# Minibinder variants against a thioredoxin-dependent peroxiredoxin

The target is a thioredoxin-dependent peroxiredoxin from Alphaproteobacteria.

Target sequence: MSLQSELDAFKSAWTSRVGDDIATLVDTDNAALQDLADRAVKEGAAFPAPTLRNHKGGVTDLGALMAESALIVTFYRGGWCPYCNLELRAYQALLPEITARGARLVAVSPETPDNTLTTAETNALLFEVLSDTEGRLADALRIRYELTAPIKALYQKFGHDLPVRNGDGRWSLPMPATYVVAKGGRILLAHVSPDYRTRLEPEAALAALTSPATVAAA

Starting binder, the first template: SSEEDEELAREFEAFMREKLAFQREVSSARDHSPEARARRRRERERLRRKFADLLARYGDNEDLLAIAMSMGDFFSNPEELERAVEEYRRQLQ

A model of the two together, with the target as the first chain:
């Protein structure tokens, strides 16, 4: 079963419970992000090389990682998001094949490091989970947005206090995005999802590591 | 009923206050020792069980089910949520 099939099944079940008004609110809010997604940093550009805090209490230097190997970098909203947990588990299942290709996998969210540790533990993740402090990496990639007032109200009802959870006092999130980055830092594939209920299939990210055209462009 | 809705609202508000207080603790955590992290894991599980108890007692409430489906940090997959609801339905029979 594909990741998107699992996401669609979850979306359908969720929609049937919240009703048409809330479903339309979410659909409309997601659609409004399309122009921003179109302007995100894409294939051919250099991927930024920050040092980020990881879920193990240390730091991860993305520049050093990119110097050593290709990366799959996937941005998710947080461990509170069911769609994100499904995606992270799909990547965990694919991790042995990613490693066999000589690549590394990292997941990035705005959550504080101890919240990213919880995400890693509840999903049994064996790849690095990084905290994008104040959304600076997401800003550099132009994938960060501010939540609208109706969506803030909905998330407060669901107990998602993002300003606290992300530690920056803000109601902002990255659009989910997956970047496949060549050794040396060039972006080989960029997938940015204005609708957080859609994601690139992890197998497509894996395939981008091995395409002769993609490898040659690196 | 109106009385059930009122009681659920009070219990859910109390639960939410505990969850948000715990979230503030985790987000501002200064003690990162294995012991402190284990204590926070136990507290998260305690809160998860409290919410599962609400689901078991009020499982026909569609608003509560929608909220539960939106709490990925407590129900990491749809099967966990389905088991909680099904257990509640069995207990009613």
């Amino acid at each position: 079963m594909s990741l998107q099939s699992e996401l669609d099944a979850f979306k359908s079940a969720w929609t049937s419970r919240v009703g048409d008004d809330i479903a339309t609110l979410v659909d409309t809010d997601n659609a409004a992000l399309q122009d921003l997604a179109d302007r995100a940093v894409k294939e051919g550009a250099a991927f930024p090389a920050p040092t980020l805090r990881n879920h193990k209490g240390g730091v991860t230097d993305l520049g050093a990682l990119m110097a050593e190997s290709a990366l799959i970098v996937t941005f998710y909203r947080g461990g509170w998001c069911p769609y994100c947990n499904l995606e992270l588990r799909a990547y965990q299942a694919l991790l042995p094949e990613i490693t066999a290709r000589g690549a590394r996998l990292v997941a990035v969210s705005p959550e504080t490091p101890d919240n990213t540790l919880t995400t890693a533990e509840t999903n049994a993740l064996l790849f690095e989970v990084l905290s994008d402090t104040e959304g600076r990496l997401a800003d550099a990639l132009r994938i960060r947005y501010e939540l609208t007032a109706p969506i803030k109200a909905l998330y407060q009802k669901f107990g998602h206090d993002l300003p606290v959870r992300n530690g920056d006092g803000r109601w902002s999130l990255p659009m989910p995005a997956t970047y496949v980055v060549a050794k040396g830092g060039r972006i080989l594939l960029a997938h940015v999802s204005p609708d957080y209920r859609t994601r690139l299939e992890p197998e497509a990210a894996l395939a981008a590591l091995t395409s002769p055209a993609t490898v040659a462009a690196a | 009923s109106s009385e059930e809705d009122e009681e659920l609202a009070r219990e859910f508000e109390a639960f939410m206050r505990e969850k948000l207080a715990f979230q503030r603790e985790v987000s501002s955590a200064r003690d990162h020792s294995p012991e402190a992290r284990a204590r926070r894991r136990r507290e998260r599980e305690r809160l998860r069980r409290k919410f599962a108890d609400l689901l078991a007692r009020y499982g026909d409430n569609e608003d509560l089910l929608a909220i539960a489906m939106s709490m990925g940090d407590f129900f990491s997959n749809p099967e966990e949520l389905e088991r909680a609801v099904e257990e509640y339905r069995r207990q009613l029979q």

All structures and binding outcomes here are predicted, and none is measured.

## 1. Binder positions 24 and 63

Arg24 to Trp and Asp63 to Ile make essentially no difference to predicted complex formation, so the template stays. Trp24 rests against target Val164 just as arginine does, suggesting that either a ring or a long aliphatic stem can cover this valine. Asp63 only grazes target Lys157, and Ile63 adds equally faint contacts with target Arg17 and Val18.

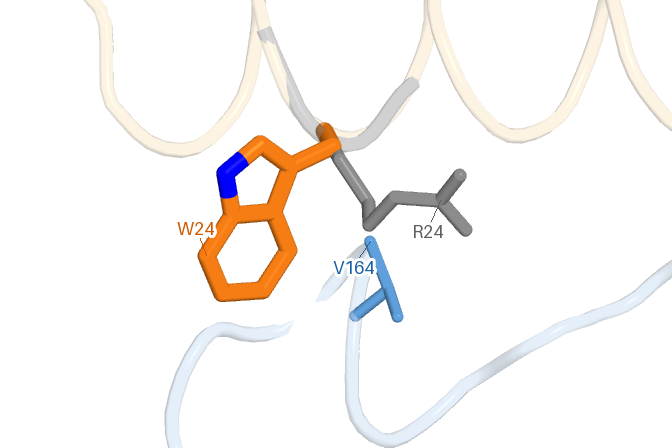
Arg24 to Trp beside target Val164, with the old side chain gray, the new one orange and the target blue. Dashes in these pictures mark polar contacts in a single prediction; the description keeps to bonds found in a majority of the models.

## 2. Binder positions 23, 37 and 76

The variant with Gln23 to Trp, Arg37 to Lys and Ser76 to Ala is a worse predicted binder than the template and is dropped. Trp23 lies against target Asn115, Thr118 and Arg165 but lacks glutamine's hydrogen bonds to Asn115 and Arg165. Binder positions 37 and 40 lose their salt bridges to target Asp114, and Ala76 loses serine's hydrogen bond to target Arg89. The added packing apparently cannot offset these combined polar losses.

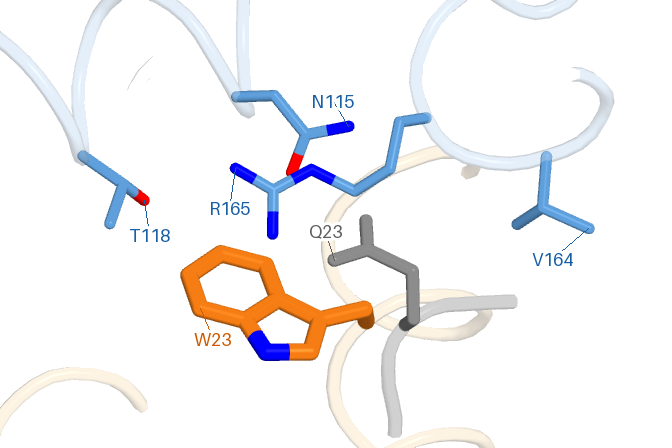
Gln23 to Trp among target Asn115, Thr118, Val164 and Arg165.

## 3. Binder positions 23 and 67

Gln23 to Thr and Ile67 to Glu weaken predicted binding, and the template is kept. Thr23 still touches target Arg165 but seems too short to hydrogen-bond with it or with Asn115. Glu67 keeps isoleucine's contact with target Phe158, but sets a carboxylate against a nonpolar ring. Either change could explain the loss.

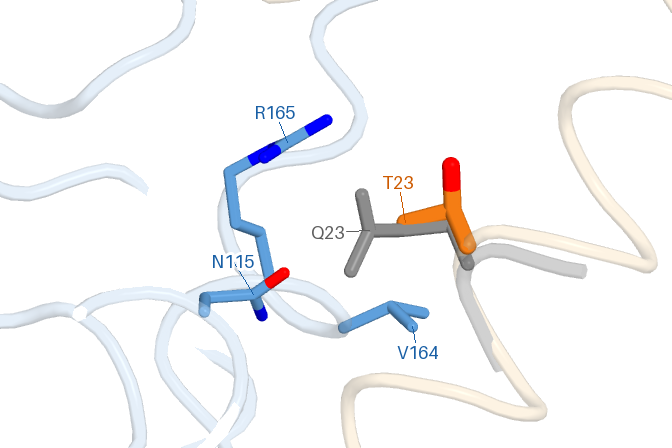
Gln23 to Thr with target Asn115, Val164 and Arg165.

## 4. Binder positions 19, 23, 62 and 73

Lys19 to Arg, Gln23 to Tyr, Glu62 to Leu and Asp73 to Asn bring a large loss in predicted complex formation. The variant cannot be placed reliably on the target and is discarded. In the template, Glu62 pairs with target Arg17, while Gln23 and Asp73 hold target Arg165 through a hydrogen bond and a salt bridge. Changing both of these partners of Arg165 is a plausible cause, though no substitution is tested alone.

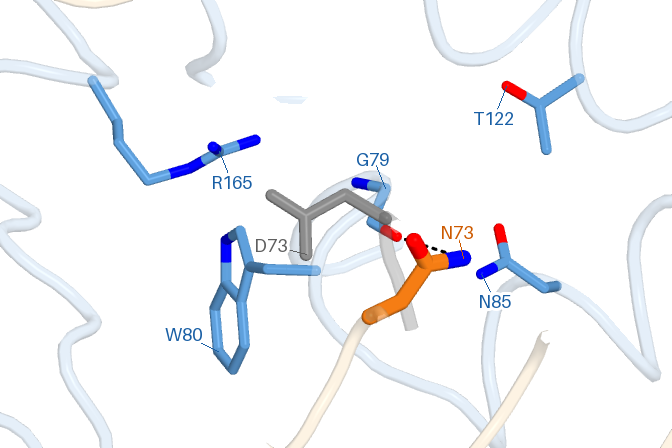
Asp73 to Asn near target Gly79, Trp80 and Arg165.

## 5. Binder positions 5, 22, 63 and 65

With Asp5 to Ala, Phe22 to His, Asp63 to Glu and Leu65 to Tyr, the variant is a better predicted binder and becomes the template. Glu63, one methylene longer than aspartate, turns a glancing contact with target Lys157 into packing and a salt bridge. Tyr65 takes over leucine's contact with target Arg17, while positions 5 and 22 have no stable target contact before or after. The salt bridge is an appealing explanation, but the gain belongs to the whole set.

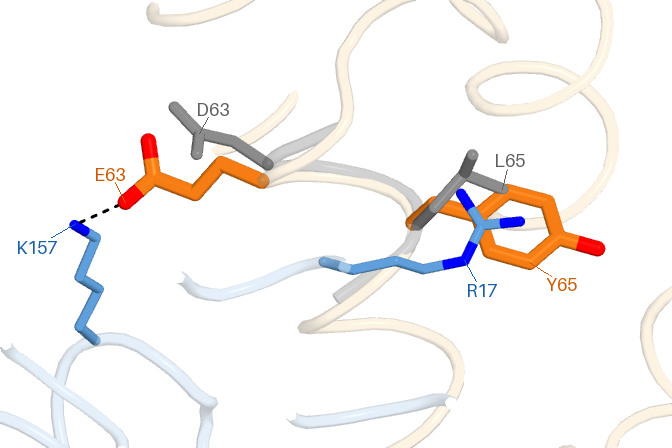
Asp63 to Glu and Leu65 to Tyr with target Lys157 and Arg17.

## 6. Binder positions 62 and 76

Glu62 to Asn and Ser76 to Pro strengthen predicted binding, and both enter the template. Asn62 replaces a salt bridge to target Arg17 with a hydrogen bond and packing. Pro76 gives up serine's hydrogen bond to target Arg89 and sits against target Asn85 and Arg89. Proline may also stiffen this binder loop, although its effect cannot be separated from that of Asn62.

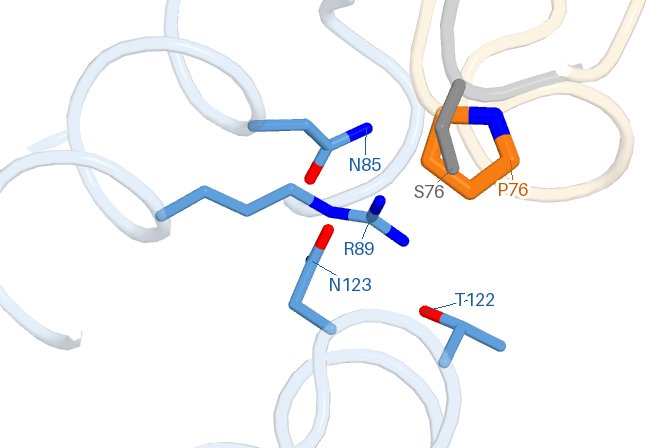
Ser76 to Pro with target Asn85, Arg89, Thr122 and Asn123.

## 7. Binder positions 37 and 62

Arg37 to His and Asn62 to Pro leave predicted complex formation about the same and are not adopted. His37 stays against target Leu117, but the salt bridges from binder positions 37 and 40 to target Asp114 disappear. Pro62 touches target Arg17 without asparagine's hydrogen bond. These polar links appear dispensable here while the packing remains.

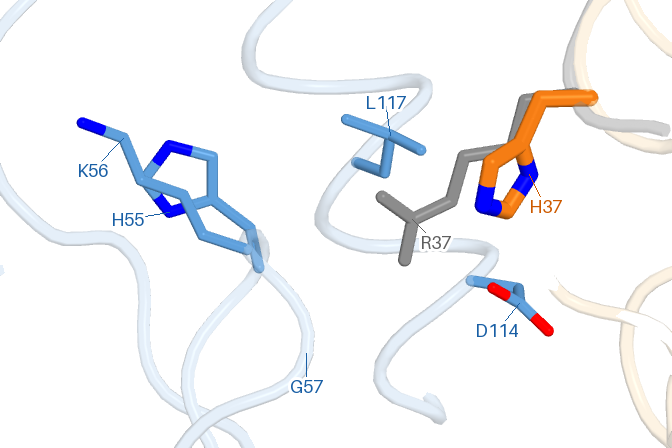
Arg37 to His near target His55, Lys56, Asp114 and Leu117.

## 8. Binder positions 67, 77 and 80

Ile67 to Met, Asn77 to Gly and Glu80 to Trp give a worse predicted binder than the template, which stands. Met67 keeps the contact with target Phe158 and also reaches Lys157. However, Trp80 forfeits glutamate's salt bridge to target Arg89, and Gly77 loses light contacts with target Leu86 and Arg89. Binder Gln23 also loses its hydrogen bond to target Asn115. The missing polar links, or a looser loop, may outweigh the extra packing.

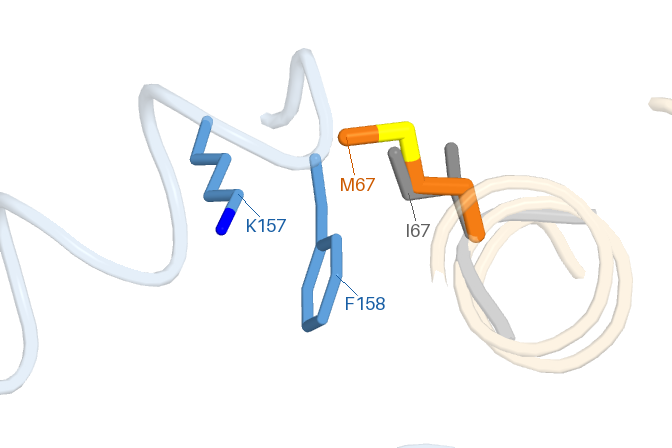
Ile67 to Met beside target Lys157 and Phe158.

## 9. Binder positions 37, 62, 78 and 80

Arg37 to Phe, Asn62 to Ala, Pro78 to Phe and Glu80 to Phe greatly weaken predicted binding and are set aside. No dependable model of the complex emerges, so the new contacts are unknown. The new side chains cannot reproduce the template's polar links to target Asp114, Arg17 and Arg89. Phe78 may also be too bulky where proline meets target Phe10.

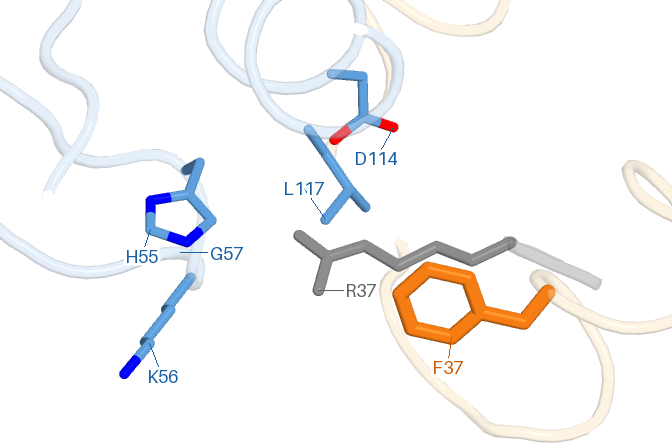
Arg37 to Phe, overlaid on the template's pose, near target His55, Lys56, Asp114 and Leu117.

## 10. Binder positions 20, 32 and 74

Leu20 to Gln, His32 to Lys and Phe74 to Leu bring a gain in predicted complex formation, making this variant the template. In a binder loop, Lys32 converts histidine's hydrogen bond with target Asp114 into a salt bridge, and binder Ser27 gains a backbone hydrogen bond to target Thr112. Gln20 loses leucine's contact with target Asp161, and neither residue at position 74 steadily touches the target. A full positive charge beside Asp114 probably helps, though it is not tested separately.

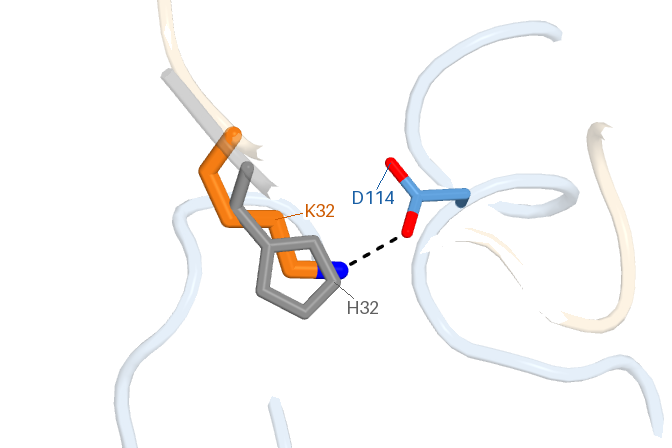
His32 to Lys beside target Asp114.

## 11. Binder positions 27, 29, 37 and 72

The variant with Ser27 to Thr, Ala29 to Leu, Arg37 to Met and Gly72 to Lys is a far worse predicted binder than the template and is dropped. Its placement on the target is uncertain. In the template, Ser27 hydrogen-bonds with target Thr112, Asn115 and Val164, Ala29 touches target Asp114, and the Gly72 backbone bonds with target Trp80 and Asn85. Enlarging these small residues may prevent such a close approach.

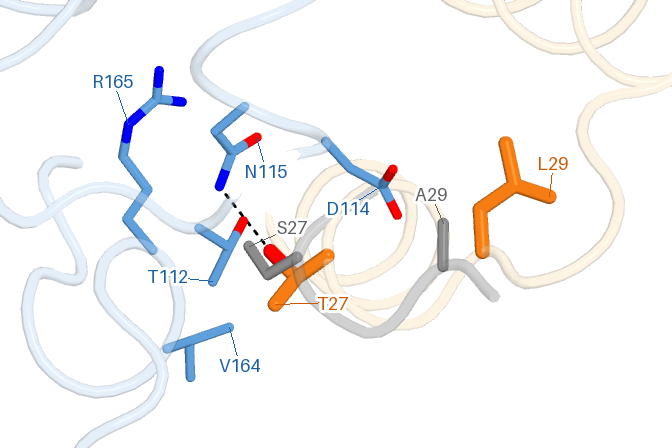
Ser27 to Thr and Ala29 to Leu among target Thr112, Asp114, Asn115 and Val164.

## 12. Binder positions 19 and 27

Lys19 to Asn and Ser27 to Asp weaken predicted binding, leaving the template unchanged. Asn19 removes a positive charge near target Arg165, which in principle relieves repulsion, but makes no lasting contact. Asp27 still touches target Val164 yet loses serine's hydrogen bonds to Thr112, Asn115 and the Val164 backbone. That broken network is the likelier cause.

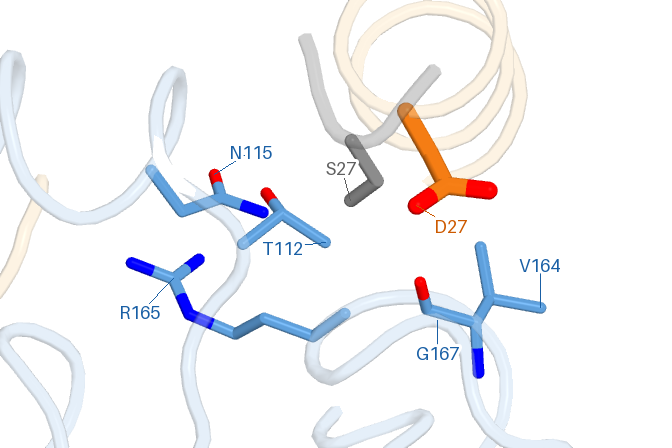
Ser27 to Asp with target Thr112, Asn115, Val164 and Arg165.

## 13. Binder positions 62, 67, 69 and 71

Asn62 to Asp, Ile67 to Leu, Met69 to Thr and Met71 to Ile cause a large loss in predicted complex formation, and none is kept. Met69 spans target Phe10, Ala13 and Trp14, whereas the short, polar Thr69 reaches only Phe10. Asp62 merely brushes target Arg17, Leu67 stays on target Phe158, and position 71 remains marginal. Uncovering the hydrophobic patch under Met69 may account for much of the loss.

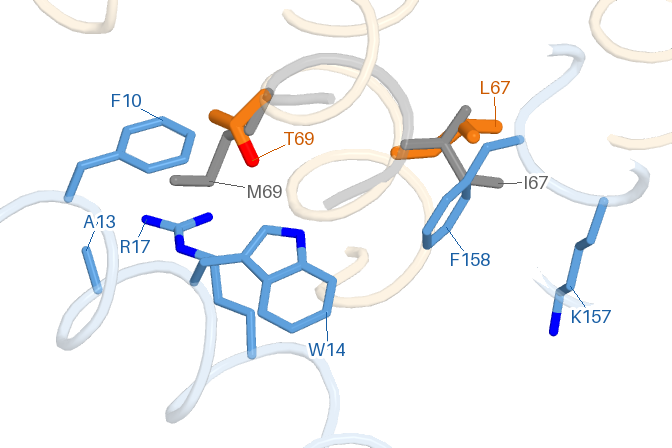
Met69 to Thr and Ile67 to Leu with target Phe10, Ala13, Trp14 and Phe158.

## 14. Binder positions 23, 63 and 69

Gln23 to Lys, Glu63 to Lys and Met69 to Val yield a far worse predicted binder than the template, which is retained. Lys23 loses glutamine's hydrogen bonds and puts a like charge beside target Arg165. Lys63 abandons the salt bridge to target Lys157. Val69 only skims target Phe10 and Pro82, again suggesting that a short, branched residue cannot replace methionine. All three substitutions may contribute.

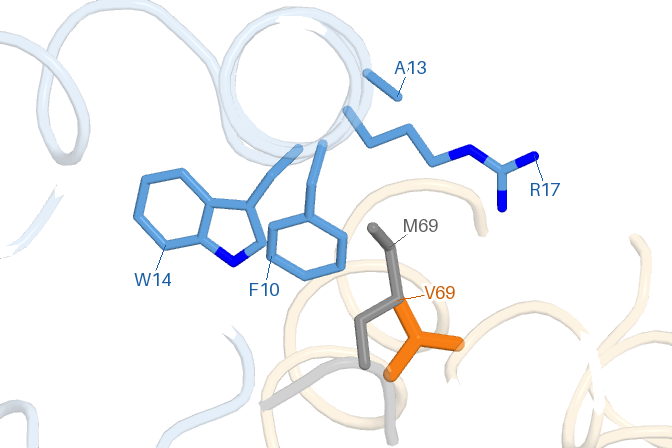
Met69 to Val with target Phe10, Ala13, Trp14 and Arg17.

## 15. Binder positions 32, 76 and 80

Lys32 to Asn, Pro76 to His and Glu80 to Trp weaken predicted binding and are not carried forward. Asn32 reduces the salt bridge with target Asp114 to a hydrogen bond. His76 trades proline's contact with target Asn85 for packing against Thr122 and a backbone hydrogen bond to Arg89. Trp80 loses the salt bridge to target Arg89, as in variant 8. Both results suggest that Glu80 matters, though neither isolates it.

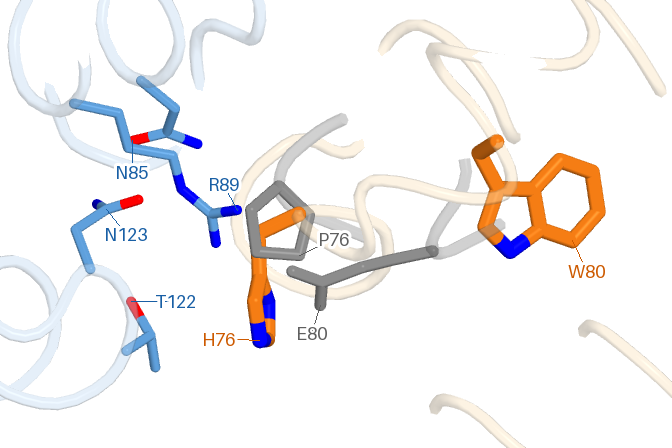
Pro76 to His and Glu80 to Trp near target Asn85, Arg89 and Thr122.

## The resulting design

Variant 10 is the best overall, with far better predicted binding than the start. It combines the substitutions of variants 5, 6 and 10.

Final sequence: SSEEAEELAREFEAFMREKQAHQREVSSARDKSPEARARRRRERERLRRKFADLLARYGDNNELYAIAMSMGDLFPNPEELERAVEEYRRQLQ

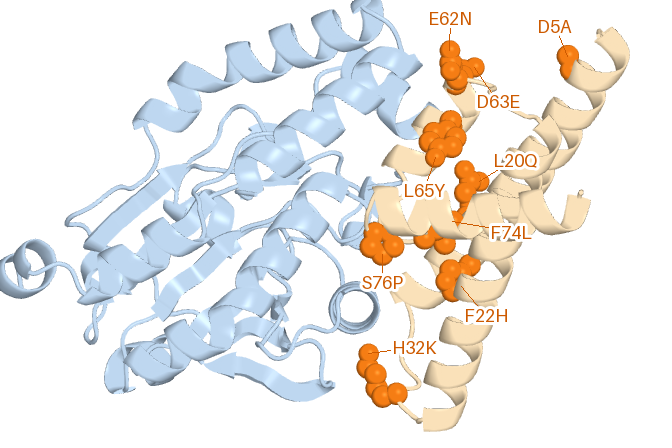
The final complex, with the target pale blue, the binder pale orange and side chains that differ from the start as orange spheres.

## What this target wants from a binder

The predictions favor nonpolar cover for the target's aromatic patches: a long methionine at binder position 69 over target Phe10, Ala13 and Trp14, and isoleucine at 67 against target Phe158. They also favor neutral hydrogen-bonding residues, with binder Gln23 bridging target Asn115 and Arg165, and the small Ser27 fitting among target Thr112, Asn115 and Val164. In the binder loop, Gly72 and Asp73 pair with the backbone of target Trp80 and Gly79, while Pro76 rests on target Asn85.

Around these contacts, complementary charges are preferred. Binder Glu63, Asp73 and Glu80 face target Lys157, Arg165 and Arg89, respectively, and binder Lys32 faces target Asp114. Binder positions 24, 37 and 62 tolerate some change where packing survives.

Since every variant combines substitutions, these preferences are inferences. The predictions argue against shortening Met69, replacing Gln23, enlarging Ser27 or Gly72, putting a charge at 67 or an aromatic ring at 80, and introducing lysine at 23 or 63 opposite the target's basic residues.